The target was a putative heavy-metal chelation domain-containing protein from bacteria.

Target sequence: MLEIYNKLKNSLREHAEKNDLFGKKVAIKFKTLTPTEAIGNPEDQDYPIIKGKEKMVEAEFEGCKGQAFTDEYGNASYTIHEILDLELNSNRKRAEFIATFNAVYRYLGLCDKTVHCRDSEPGQCGRDLLKVIDPDKKILLVGLQPRLLEAIASRQEIRVIDLDPDNTGKVKFGITVETEDKTSEGIKWCDELFVTGSTIVNGTIDRFLNIGKPVTFFGVTISAPAVVLDLNTYCSLGH

Starting minibinder sequence: NERLIYMIDLMYKIADEQEEYSEEYIEKFKKRLLKRKEKAEKITDPEELKALKNEHKDAVDEFMFPQ

Co-folded model of the target and the binder:
């Protein structure tokens, strides 16, 4: 188990002790995003990328919600004590833990934006991105987010890597989507990275930590973990 | 030069989506995009293409921060 997951468990355990949460329950529900929910106002060329493939779990804890994108999911109910006891050795268990982590941190007022936005928010994040990145930088985008790819591709050098074989090899916004095996080459090539927060669920996030280049994470999955791990974030795509 | 043309077309779309900017500001920028696109369609020299890509990058950066 990666050291980062131990750090998150220790943080949650500390808060659970201080706030008497160990016996309180969390409900975990599977959710599927529509194209509109996943990418905002989709256009015809965007549909094949995310059509019916974006899946998440949502944890509800004391009226607060936290989400995590995952390819392994199911409905479940746990106490916080049971959450802390999970062995984080599968995408499902990591997703359940991270979604709960997001919900609990929201409940405690320690983070926000743990629930994915509907409709137009992904578009706005893309449009505003050009105001915050240096136009002279070469960007590696890890995780295909069409609105971020579109915005960066409109101005500057970008490479994009995605794990989904339905996306790899295809050309989106003038950029070929590359396979995961190009990650090391892409890191060497780029000046900075934008990385999907779902890497904390699929177990690949350590590839992007302490690599000597700026890394910014995106998406709701990383919202509370980023606070504890002191990660740079942009565009949670949440509320 | 196909890459630059794609970049210009993408930015043309993005410019229309900037609801906070005046219509006059957006239209002035869009006219410049179309002019740059015409140049991009005719360039065959790699150094001229590189210069035009840099022009595009700088123009977009300026556009995102209206005075």
């Amino acid at each position: 188990m990666l050291e980062i997951y131990n750090k998150l468990k220790n943080s949650l355990r500390e808060h659970a002790e201080k706030n008497d949460l160990f016996g309180k329950k969390v409900a975990i529900k599977f959710k599927t995003l529509t194209p509109t929910e996943a990418i905002g106002n989709p256009e015809d060329q965007d549909y094949p990328i995310i059509k019916g493939k974006e899946k998440m779990v949502e944890a509800e804890f004391e009226g607060c919600k936290g989400q995590a994108f995952t390819d392994e999911y199911g409905n479940a109910s746990y106490t916080i004590h049971e959450i802390l006891d999970l062995e984080l050795n599968s995408n499902r268990k990591r997703a359940e833990f991270i979604a709960t982590f997001n919900a609990v941190y929201r409940y405690l007022g320690l983070c926000d934006k743990t629930v994915h936005c509907r409709d137009s928010e992904p578009g706005q994040c893309g449009r505003d991105l050009l105001k915050v990145i240096d136009p002279d930088k070469k960007i590696l985008l890890v995780g295909l987010q069409p609105r971020l790819l579109e915005a960066i591709a409109s101005r500057q050098e970008i490479r994009v890597i995605d794990l989904d074989p339905d996306n790899t090899g295809k050309v989106k916004f003038g950029i070929t989507v590359e396979t995961e095996d190009k990650t090391s080459e892409g890191i060497k090539w780029c000046d900075e990275l934008f990385v999907t927060g779902s890497t904390i669920v699929n177990g690949t996030i350590d590839r992007f930590l302490n690599i000597g280049k700026p890394v910014t994470f995106f998406g709701v999955t990383i919202s509370a973990p980023a606070v504890v791990l002191d990660l740079n974030t942009y565009c949670s795509l949440g509320h | 030069n196909e890459r630059l043309i794609y970049m210009i077309d993408l930015m043309y779309k993005i410019a229309d989506e900037q609801e906070e900017y005046s219509e006059e500001y957006i239209e002035k920028f869009k006219k410049r995009l179309l002019k740059r696109k015409e140049k991009a369609e005719k360039i065959t020299d790699p150094e001229e293409l590189k210069a035009l890509k840099n022009e595009h990058k700088d123009a977009v950066d300026e556009f995102m921060f209206p005075q």

All structures and binding effects reported here were predicted; none were measured.

The first mutant changed binder tyrosine 6 to lysine and methionine 7 to arginine. It was dropped, with far worse predicted binding than the starting design. In the binder's first helix, Tyr6 had rested against target Phe173 and Gly174, and Met7 against target Ser154 and Arg155. The mutant could not be placed reliably, so its contacts were unknown.

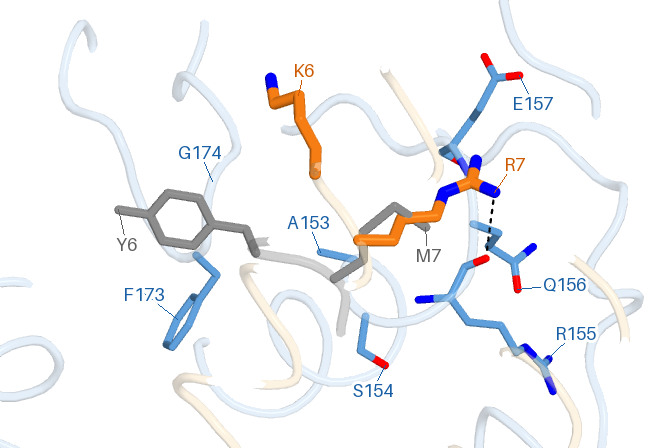
Tyrosine 6 to lysine and methionine 7 to arginine (old side chains gray, new orange), with target Ser154, Arg155, Phe173 and Gly174 in blue. These views use one predicted model apiece and draw its polar contacts as dashes; the text counts only contacts that most of the models share.

With binder methionine 11 to glutamine and isoleucine 14 to tryptophan, the modelled interface bound far worse. On the first helix, Met11 had leaned on target Ser154, while Ile14 grazed target Glu150, Ala151 and Ser154. No dependable complex emerged; added polarity or excess bulk may have been responsible.

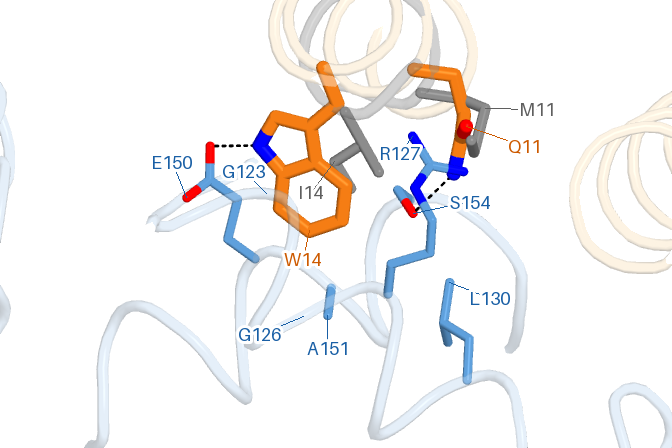
Methionine 11 to glutamine and isoleucine 14 to tryptophan, with target Glu150, Ala151 and Ser154.

Following binder tyrosine 6 to phenylalanine and lysine 13 to aspartate, predicted affinity fell sharply against the current lead. Lys13, in the first helix, had formed a salt bridge with target Glu150, close to the like-charged target Arg147. Aspartate might have repelled Glu150, but the mutant's placement was too uncertain to tell.

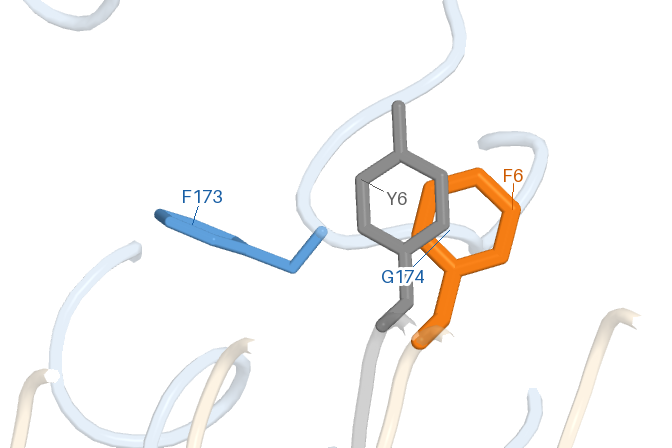
Tyrosine 6 to phenylalanine, with target Phe173 and Gly174.

The mutant combining binder lysine 13 to arginine and aspartate 61 to lysine was dropped, as computed binding was far weaker. Asp61, in the third helix, had paired with target Arg155. No trustworthy pose remained. Position 13 kept its charge, so repulsion between binder Lys61 and target Arg155 seemed the likelier cause.

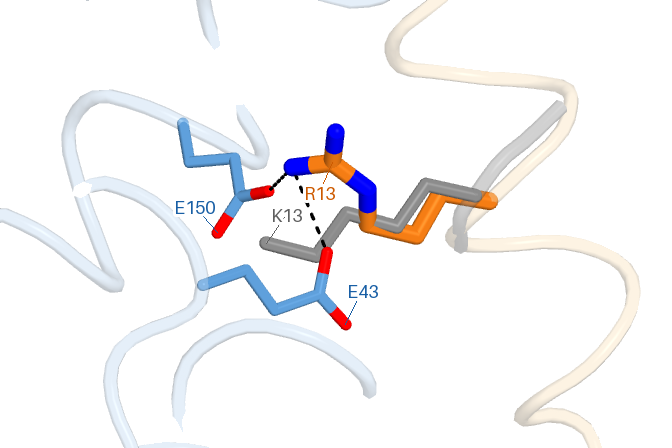
Lysine 13 to arginine, with target Glu43 and Glu150.

With binder tyrosine 6 to threonine and glutamine 18 to glutamate, the interface was predicted to bind far better, and this became the current lead. The loop residue Gln18 had only brushed target Arg127, whereas Glu18 formed a salt bridge with it. Binder Ile14 also settled against target Arg127 and Ala151, while the smaller Thr6 kept little contact with target Phe173 and Gly174. The new charge pair plausibly helped, though neither mutation was tested alone.

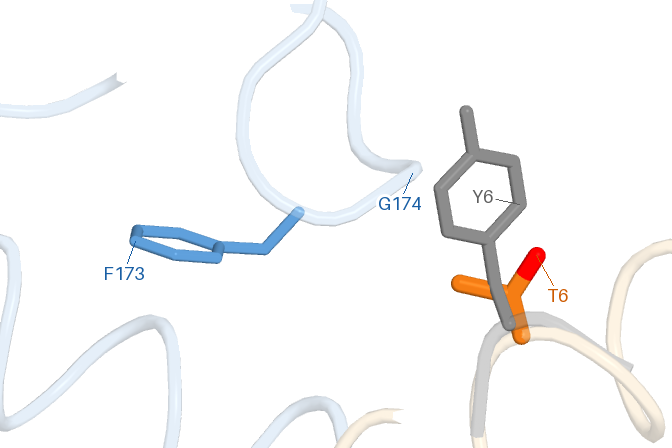
Tyrosine 6 to threonine, with target Phe173 and Gly174.

After binder methionine 7 to leucine, methionine 11 to isoleucine and lysine 57 to valine, expected affinity decreased greatly. Both methionines had lain against target Ser154, and Lys57 in the third helix had paired with target Asp136. The mutant found no convincing orientation. Valine could not supply that charge, and branched side chains may have fitted less readily than flexible methionines.

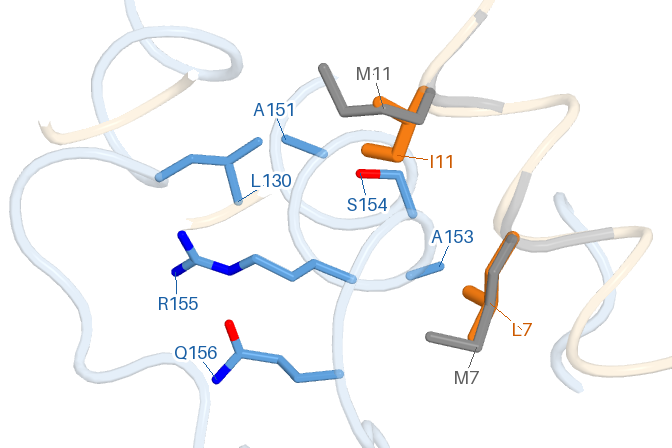
Methionine 7 to leucine and methionine 11 to isoleucine, overlaid on the current lead's pose, with target Ser154 and Arg155.

The mutant with binder methionine 7 to leucine and lysine 57 to glutamate was discarded for far poorer predicted binding. Its position on the target was unresolved. Glutamate would have put a negative charge near target Asp136, where lysine had offered a positive one, although leucine could also have disturbed packing on target Ser154 and Arg155.

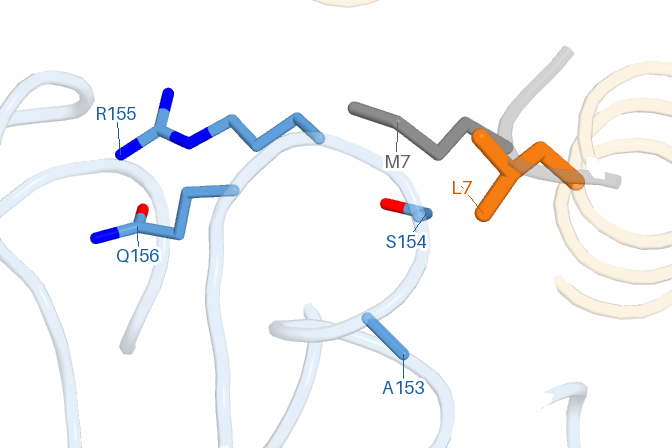
Methionine 7 to leucine, with target Ala153, Ser154, Arg155 and Gln156.

For binder methionine 7 to lysine, methionine 64 to phenylalanine and phenylalanine 65 to tyrosine, the computed interface bound far worse. Lys7 hydrogen-bonded to the backbone of target Ala153 and Gln156 but gave up packing on Arg155, and binder Arg3 lost its bond to target Ala153. Phe64, in the third helix, still met target Leu130 and Lys131, and Tyr65 in the following loop added a bond to the latter's backbone. The new hydrogen bonds may not have repaid the cost of removing polar groups from water.

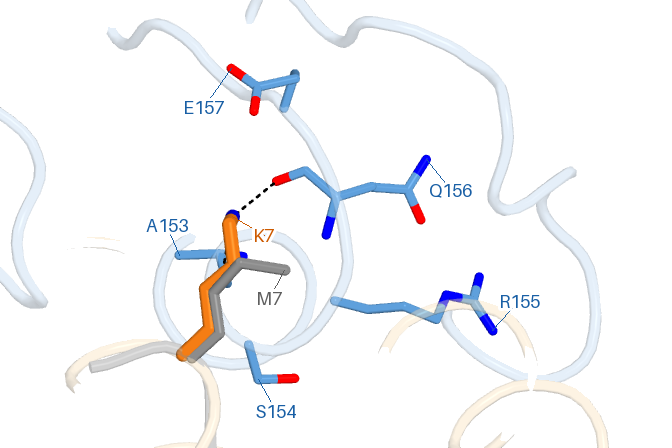
Methionine 7 to lysine, with target Ala153, Ser154, Arg155 and Gln156.

Following binder tyrosine 25 to histidine, aspartate 61 to glutamine and methionine 64 to leucine, predicted affinity increased, and all three mutations joined the current lead. Gln61 stayed against target Pro135 and replaced the salt bridge to target Arg155 with a hydrogen bond. Leu64 covered target Leu130 and Lys131 as methionine had, while position 25 in the second helix had no consistent contact before or after. These contacts did not explain the gain, but suggested that position 61 could manage without a negative charge.

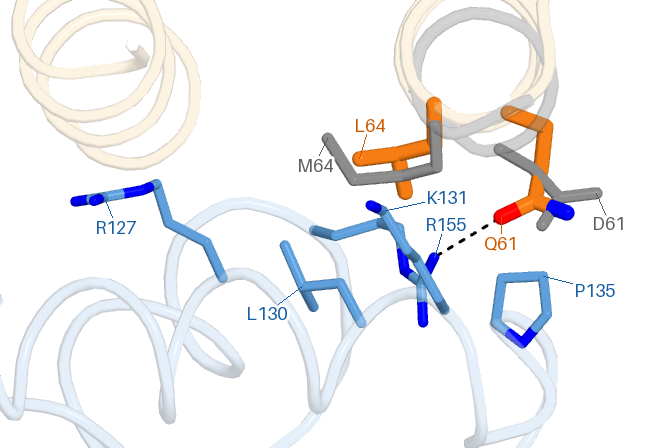
Aspartate 61 to glutamine and methionine 64 to leucine, with target Leu130, Lys131, Pro135 and Arg155.

The mutant carrying binder leucine 10 to tyrosine and tyrosine 21 to threonine was dropped; it was modelled to bind much worse. Leu10, in the first helix, had nestled against target Ala153, Ser154 and Phe173, whereas the loop residue Tyr21 hardly reached target Lys131. No reliable arrangement was found, perhaps because a larger ring with a hydroxyl fitted poorly in leucine's place.

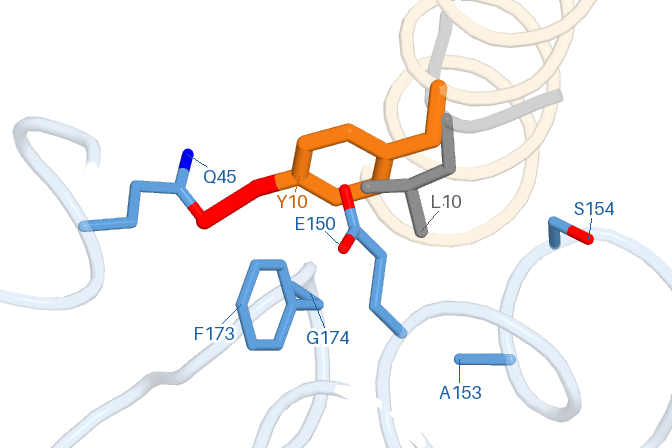
Leucine 10 to tyrosine, with target Ala153, Ser154 and Phe173.

With binder glutamate 18 to aspartate, leucine 64 to methionine and phenylalanine 65 to methionine, the interface was predicted to bind worse. Asp18 kept the salt bridge to target Arg127, but binder Glu17 lost its own. Met64 held target Leu130 without Lys131, and Met65 made no lasting contact where Phe65 had also covered Lys131. Binder Met7 gained target Gln156, apparently too little to offset these losses.

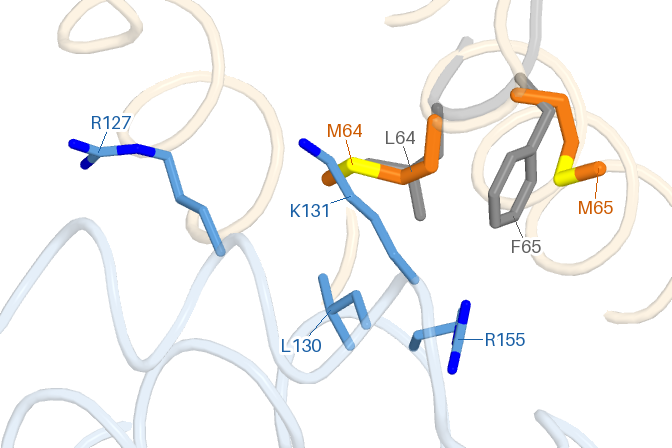
Leucine 64 to methionine and phenylalanine 65 to methionine, with target Leu130 and Lys131.

After binder glutamate 20 to glutamine and tyrosine 21 to lysine, computed affinity fell far below the current lead's. Glu20 had formed a salt bridge with target Lys131 despite lying near target Asp128. Neither new loop residue engaged the target consistently. Binder Gln61 also stopped packing on target Pro135, and binder Leu64 on target Lys131, although binder Met7 and Phe65 picked up target Gln156 and Leu130, respectively. A looser hold on Lys131 was a plausible cause.

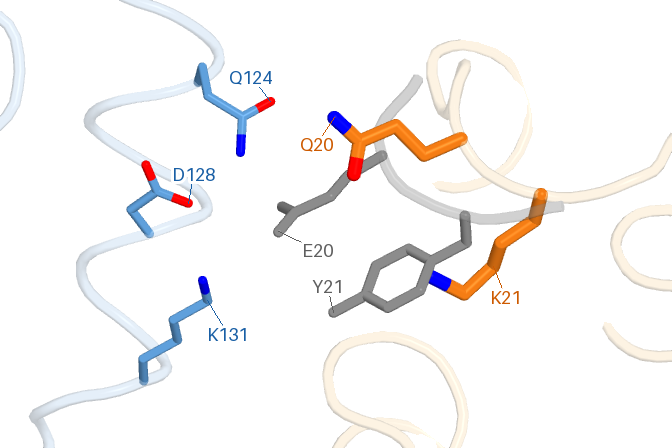
Glutamate 20 to glutamine and tyrosine 21 to lysine, with target Gln124, Asp128 and Lys131.

The mutant with binder methionine 7 to aspartate, lysine 13 to arginine and tyrosine 21 to arginine was set aside, its predicted binding far worse. In the current lead, Lys13 bridged target Glu43 and Glu150. Arginine preserved that charge, but a short, charged aspartate probably could not reproduce Met7's packing on target Ser154 and Arg155. Without a credible pose, this remained conjecture.

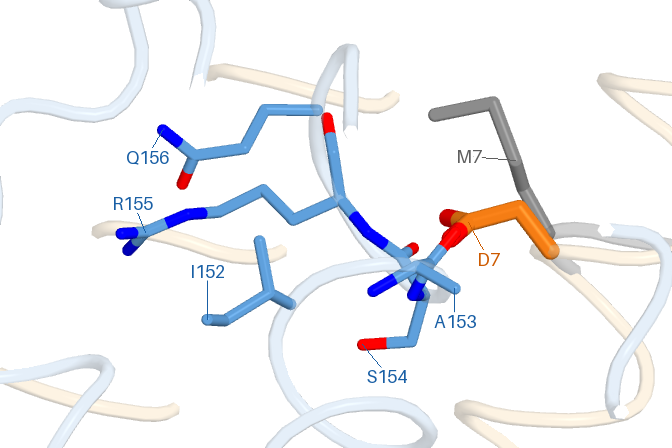
Methionine 7 to aspartate, overlaid on the current lead's pose, with target Ala153, Ser154 and Arg155.

For binder methionine 7 to alanine, methionine 11 to proline and lysine 13 to asparagine, the modelled interface bound much more weakly. The binding geometry was undetermined. The mutations removed both methionines from around target Ser154 and the charge facing target Glu43 and Glu150. Proline, lacking a backbone amide hydrogen, may also have distorted the first helix.

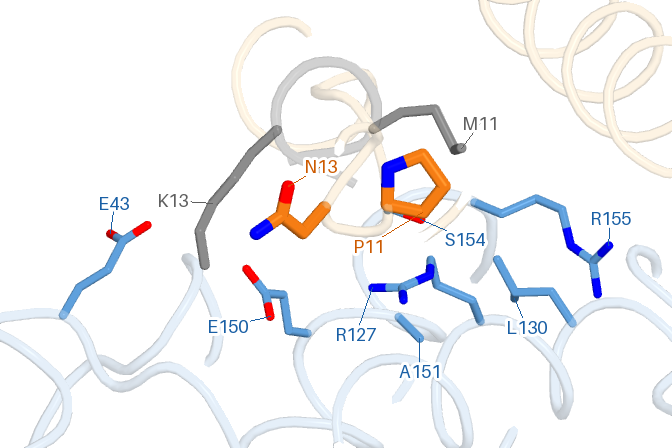
Methionine 11 to proline and lysine 13 to asparagine, overlaid on the current lead's pose, with target Glu43, Glu150 and Ser154.

Following binder glutamate 18 to valine and lysine 57 to leucine, predicted affinity dropped steeply. Val18 only skimmed target Arg127, and Leu57 lay against target Pro135 and Arg155 with no bridge to Asp136. Among other shifts, binder Glu20 lost its bridge to target Lys131, binder Met11 left target Ser154, and binder Glu17 approached the like-charged target Glu150. New nonpolar contacts seemed a poor substitute for the lost charge pairs.

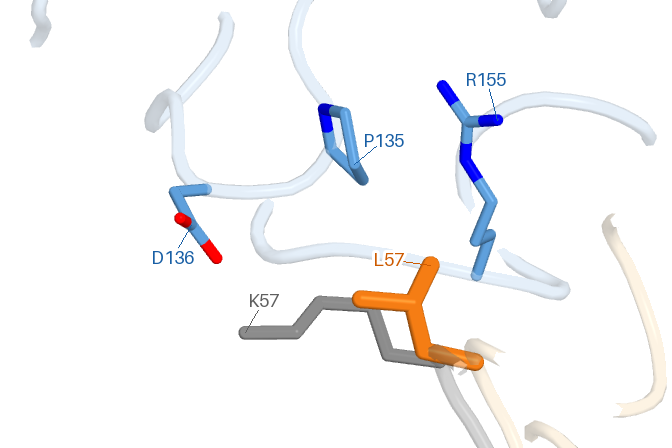
Lysine 57 to leucine, with target Pro135, Asp136 and Arg155.

The best design overall carried tyrosine 6 to threonine, glutamine 18 to glutamate, tyrosine 25 to histidine, aspartate 61 to glutamine and methionine 64 to leucine. Its interface was modelled with confidence, and it was predicted to bind far better than the start.

Final sequence: NERLITMIDLMYKIADEEEEYSEEHIEKFKKRLLKRKEKAEKITDPEELKALKNEHKDAVQEFLFPQ

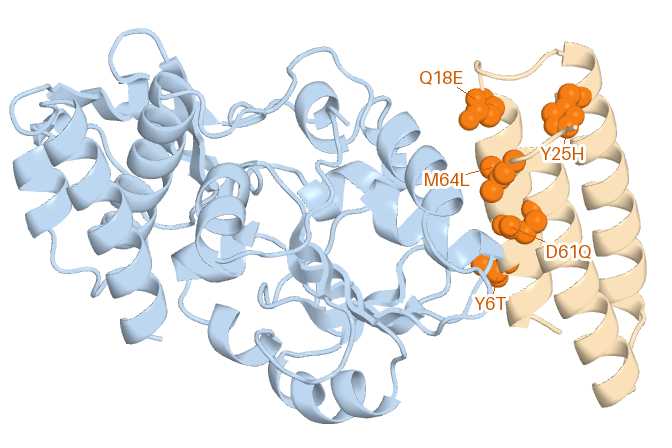
The whole final complex, with the target pale blue, the binder pale orange and side chains that differ from the start as orange spheres.

The predictions favored nonpolar packing on the target's helices: binder Met7, Leu10 and Met11 around target Ser154, Ile14 on target Arg127 and Ala151, Val60 on target Arg155, and Leu64 and Phe65 over target Lys131. Binder Arg3 and His56 bonded to the target backbone, and neutral, polar Gln61 sufficed opposite target Arg155. They also favored complementary charges, with acidic binder residues 17, 18 and 20 facing target Arg127 and Lys131, binder Lys13 facing target Glu43 and Glu150, and binder Lys57 facing target Asp136.

The predictions disfavored mutants that removed or reversed those charges, replaced binder Met7 or Met11, or put large aromatic rings at binder positions 10 or 14. Because every mutant combined mutations, these preferences were inferred from combinations, and no single position's contribution was isolated.